Client: My target is 7,8-dihydroneopterin aldolase from Deinococci: MASAGTGRVVLSGLAFHGRHGVYQEESVFGARFVVDAELYYEFADIADELPQAVNYAAVYDLISGIVTGERWQLLEALAGRLARAVLAEQPRLSAVTVRVHKPHAPLPGVFEDVFAELHLTRR

My starting minibinder has 67 residues: SAERVQKAFEKFRKYFKNLTHLAKFVRRLKTDDDTRNANMEILGVSSEEMDAVIAKLEEYLREEARR

Predicted starting complex, target first:
């Protein structure tokens, strides 16, 4: 008997302008945020039909609406908000990994990136 | 207009208390189209007016660096 295989579809490098952060100027002028979303589900034996797949276009719209339309102080909170929302919207998913990047975080030094990552599984 | 440019400039000075943060943000206005376009909408300024705002902010930062 063949085992079912868990795969993932990744939305990588989704760029948005958002107003998240603890500083008042962040809420006024905003900053660049980049989201990665890894969508885990069983598709090793998927039929080649659109309704059989997780709708990643809908996931994109959900992420876009939250990142550009809501305001969260902490990257961890935004990552949690996104992970819970994606998992709830797409019941076929067994898990989701969300990374929220803030490459222009208000730190004095030179750095490449700051991000929070959350892996959330369905029970 | 010069009035819109001055108003936008003063808004940046009002909210950015840390000049290092302001300097980094001004660099992003110059290098990231999404940041620029979002802030043109936020400030109600045209592209030419945004260039003028950036120039005023750069002058301000240079003057503050001399203190």

How does it sit?

Consultant: All structures and binding outcomes here are predictions, not measurements. Binder residues K11, F12, Y15, F16, F25, N39 and I42 gather around target F29. The binder's second helix also meets a target loop, with H21 against P106, R28 against H104, and K24 hydrogen-bonding to the backbone of L107 and G109.

Client: Binder D34, in the third helix, only grazes target R32. Would you classify D34L as affinity-enhancing, affinity-reducing or neutral?

Consultant: Affinity-enhancing, by prediction, so it becomes the parent sequence, on which further changes are built and judged. Leucine lies against target strand residues A15, F16, H17 and R32, probably burying surface that aspartate cannot. Binder R28 also gains a hydrogen bond to target H104, and binder D32 a salt bridge with target R32.

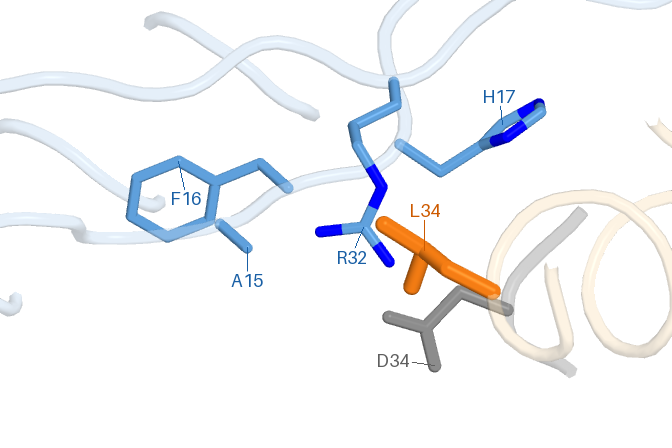
D34L, with the old side chain gray, the new one orange, and target A15, F16, H17 and R32 blue. These views use one predicted model apiece and draw its polar contacts as dashes; a bond that most other predictions lack is treated as absent in the text.

Client: Binder A38, a turn further along, rests on target H17. After A38E, how well does the design bind?

Consultant: Probably less well, the prediction says. Glutamate still meets H17, but binder L34 loses target A15 and R32. A larger, charged side chain may disturb the neighboring packing.

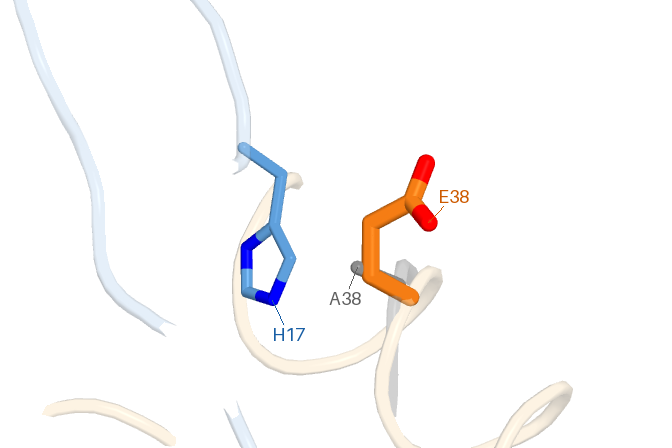
A38E beside target H17.

Client: Binder Y15, in the first helix, contacts target Q24, E25, V28 and F29. How does Y15M fare against the parent sequence?

Consultant: It is predicted to fare worse. Methionine reaches the same residues, so the contacts alone don't explain it. A flat, rigid ring may cover this target helix better.

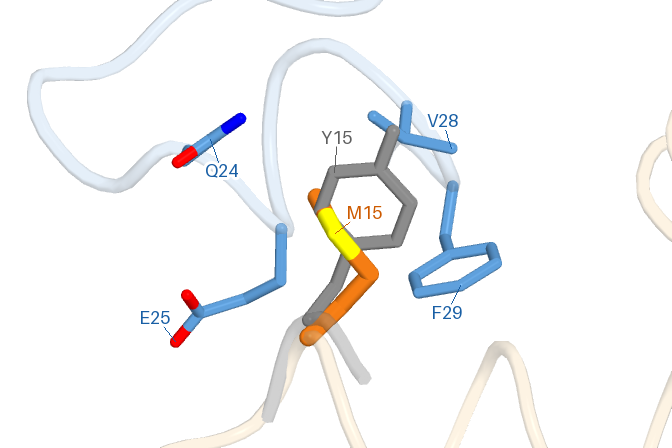
Y15M with target Q24, E25, V28 and F29.

Client: Binder D32, in a loop, has that salt bridge with target R32. How would you classify D32R?

Consultant: As affinity-reducing in the model. The new arginine finds no lasting contact, and binder L34 loses target H17 and R32. Replacing an attractive charge pair with like charges is the likely cost.

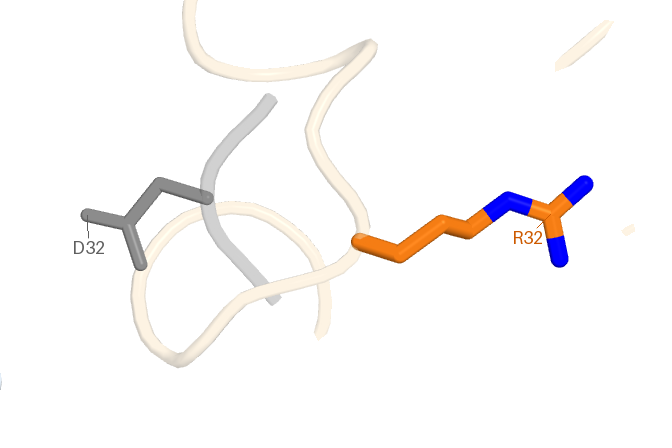
D32R, with the old binder overlaid on the new pose and no target residue near enough to draw.

Client: Binder I42, in the third helix, lies against target R19 and F29. How is binding after I42V?

Consultant: It is expected to be weaker. Valine only brushes target R19 and V28, and seems too short to reach F29.

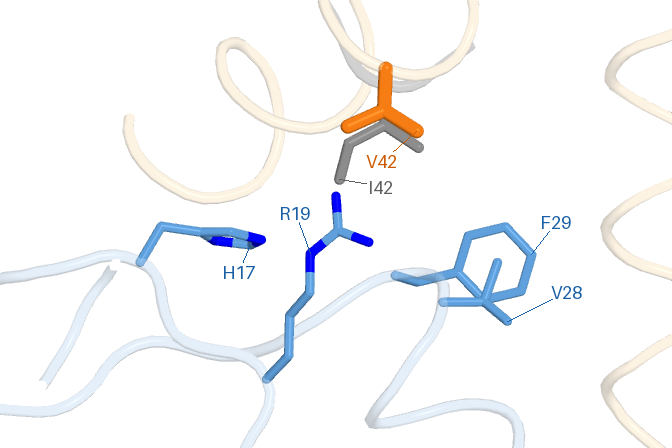
I42V with target H17, R19, V28 and F29.

Client: Binder N39, in the same helix, hydrogen-bonds to the backbone of target F29. How does N39Y fare?

Consultant: Far worse, by prediction. The binder has no reliable placement, so no new contacts can be described. Tyrosine probably cannot reproduce the small amide's bond in the space available.

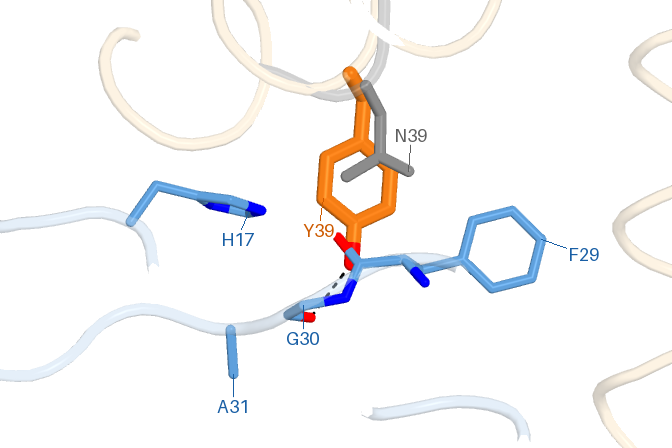
N39Y with target H17, F29, G30 and A31.

Client: Back to binder I42, against target R19 and F29. Does I42L enhance affinity, reduce it or neither?

Consultant: It is computed to be neutral, and the parent sequence keeps isoleucine. Leucine contacts target V28 and F29, while binder T20 picks up target P108. Unlike valine, it apparently has enough reach for F29.

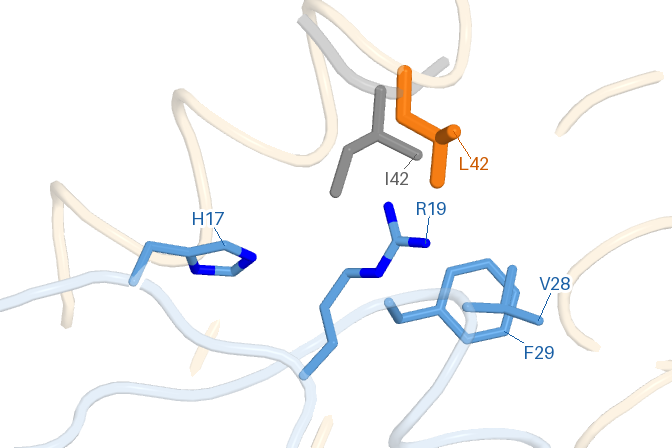
I42L with target H17, R19, V28 and F29.

Client: The binder's own F16, in a loop, sits against target E25 and F29. After F16K, how well does it bind?

Consultant: Much less well, the prediction suggests, and no dependable bound arrangement emerges. Although lysine could in principle pair with E25, the ring's nonpolar packing probably matters more.

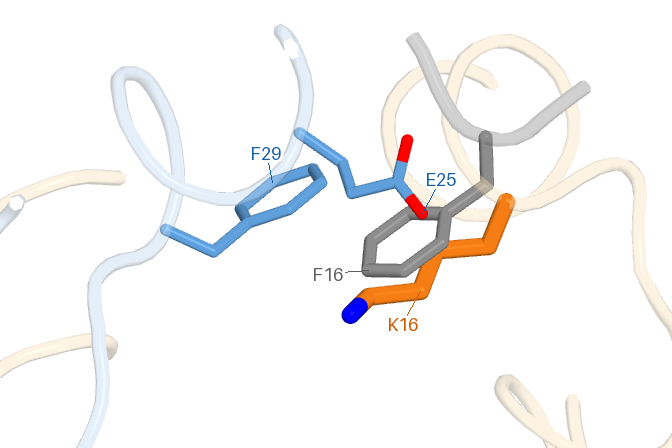
F16K beside target E25 and F29.

Client: Binder Y15 spans target Q24, E25, V28 and F29. How does Y15K compare with the parent sequence?

Consultant: It fares worse in the model. Lysine keeps the other contacts but loses E25, despite their opposite charges. With methionine also falling short, this surface seems to prefer a ring to a flexible chain.

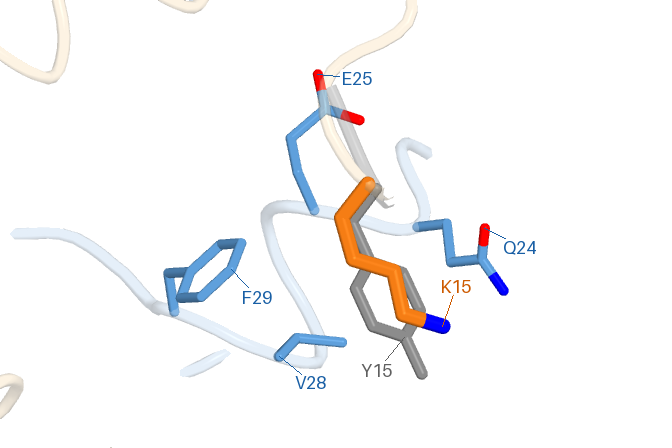
Y15K with target Q24, E25, V28 and F29.

Client: Binder F12, in the first helix, touches target F29. How would you classify F12V?

Consultant: As affinity-enhancing by prediction, so it joins D34L in the parent sequence. Valine still touches F29, and binder N39 now nestles against it too, although binder R28 loses its hydrogen bond to target H104. A smaller side chain may ease crowding around F29.

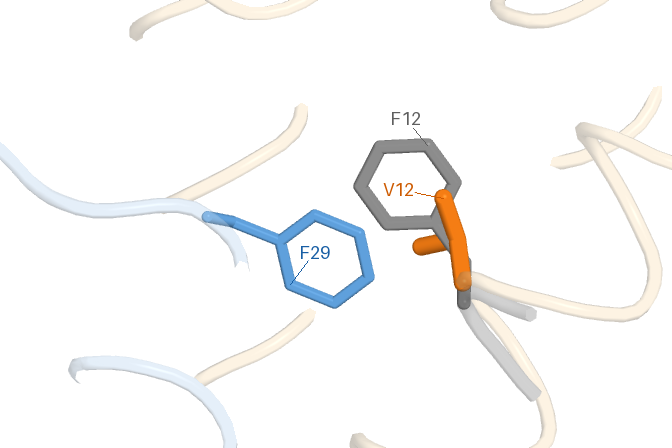
F12V beside target F29.

Client: Binder F25, in the second helix, also touches target F29. How well does the design bind after F25V?

Consultant: Probably less well, as modelled. Valine has no stable target contact, and new contacts from binder R28 and D32 to target H104 don't compensate. This position appears to need a larger residue to reach F29.

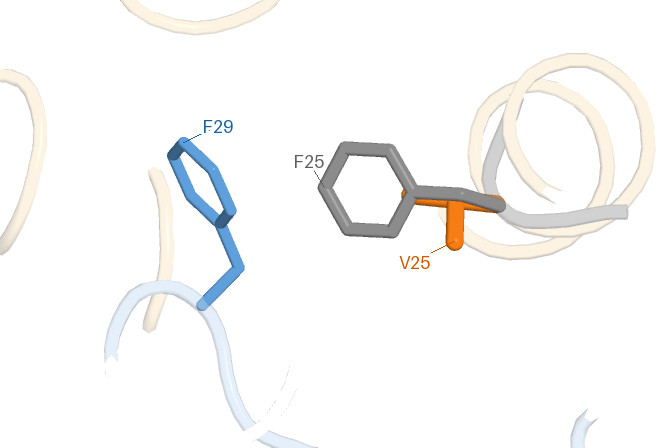
F25V beside target F29.

Client: Binder N39 now both rests on target F29 and bonds to its backbone. How does N39R fare?

Consultant: It is predicted to fare far worse. Arginine bonds to the backbone of target G30 instead, and binder H21 loses a hydrogen bond to target E25. Together with tyrosine, this suggests that asparagine's size and bonding geometry are hard to replace.

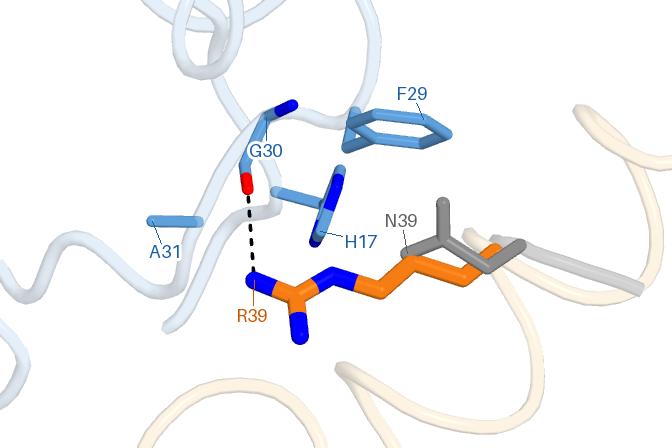
N39R with target H17, F29, G30 and A31.

Client: Binder D32 still pairs with target R32. Which class does D32H fall into?

Consultant: Strongly affinity-reducing, by prediction. Histidine lies against target H104, but the salt bridge is gone. Both replacements here remove the negative charge, which is probably what this position contributes.

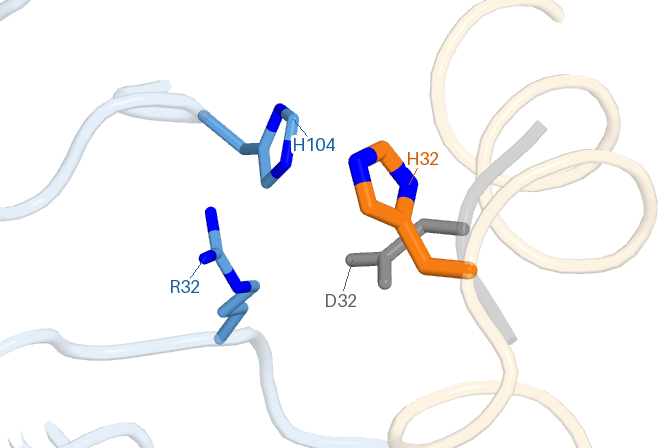
D32H with target R32 and H104.

Client: Binder K11, in the first helix, leans on target F29. How is binding after K11F?

Consultant: It is expected to stay about the same, so lysine remains. Phenylalanine contacts target V28 as well as F29, and the contacts don't explain why that brings no gain.

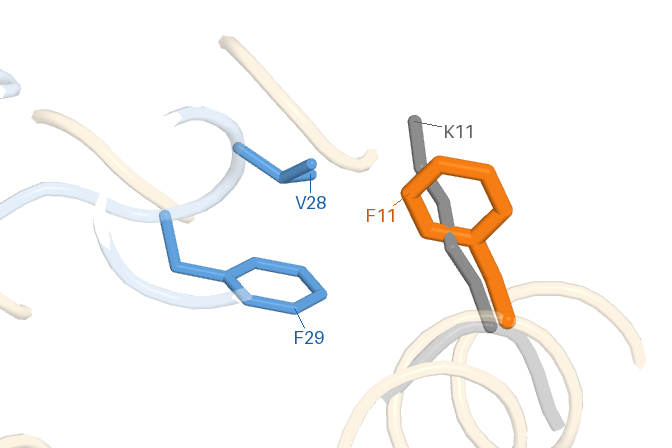
K11F with target V28 and F29.

Client: Binder T35, in the third helix, just skims target R32. How does T35I fare?

Consultant: It is predicted to fare better, and enters the parent sequence. Isoleucine settles on target A31 and R32, plausibly extending the nonpolar patch beside binder L34. Target H104 also regains its hydrogen bond with binder R28 and gains contact with binder D32.

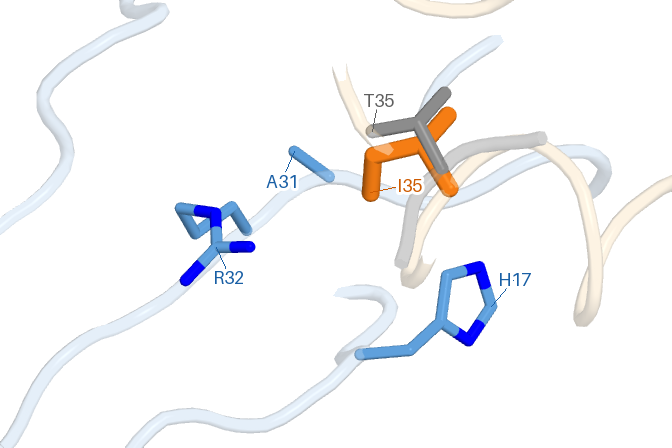
T35I with target H17, A31 and R32.

Client: In this parent sequence, binder K11 only brushes target V28 and F29. After K11L, how well does it bind?

Consultant: About as well as before, by prediction, so the change isn't kept. Leucine merely grazes F29. With phenylalanine also neutral, the position seems peripheral.

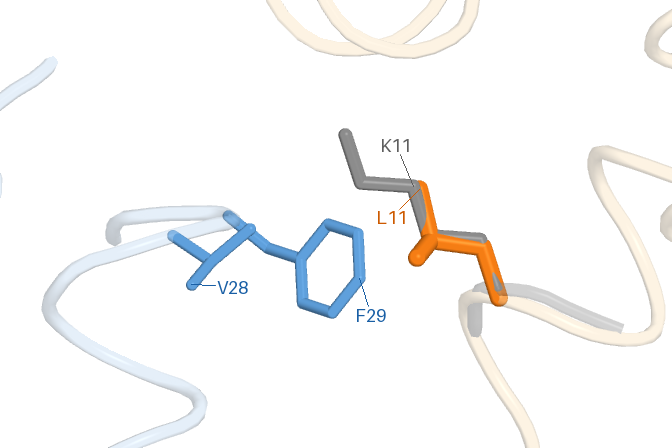
K11L with target V28 and F29.

Client: Which design is best overall?

Consultant: The one combining F12V, D34L and T35I: SAERVQKAFEKVRKYFKNLTHLAKFVRRLKTDDLIRNANMEILGVSSEEMDAVIAKLEEYLREEARR

Its interface is modelled with confidence, and it is predicted to bind far better than the start.

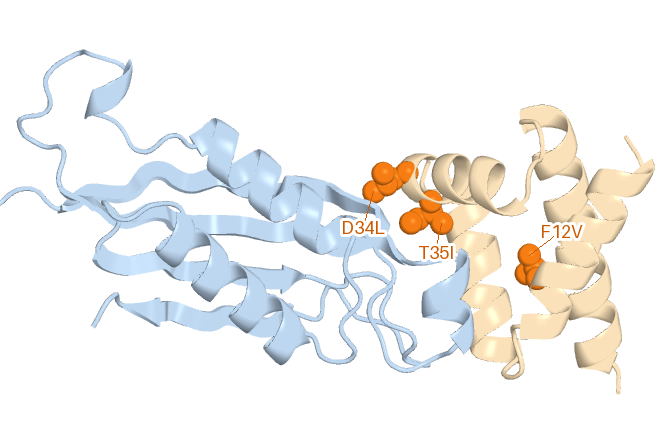
The whole final complex, with the target pale blue, the binder pale orange, and side chains that differ from the start as orange spheres.

Client: What does this target want from a binder?

Consultant: The predictions favor a fitted enclosure for target F29: aromatic rings at binder positions 15, 16 and 25, the smaller valine at 12, isoleucine or leucine at 42, and asparagine at 39 for the backbone hydrogen bond. Along the target's strands, they favor nonpolar L34 and I35 on the binder, a small A38, and an acidic D32 facing target R32. Binder H21, K24 and R28 contact the target loop from H104 to G109, though no design varies them, while position 11 appears tolerant.

They argue against shortening binder residues 25 or 42, trading the rings at 15 or 16 for flexible chains, placing glutamate at 38, enlarging 39, or removing the negative charge at 32.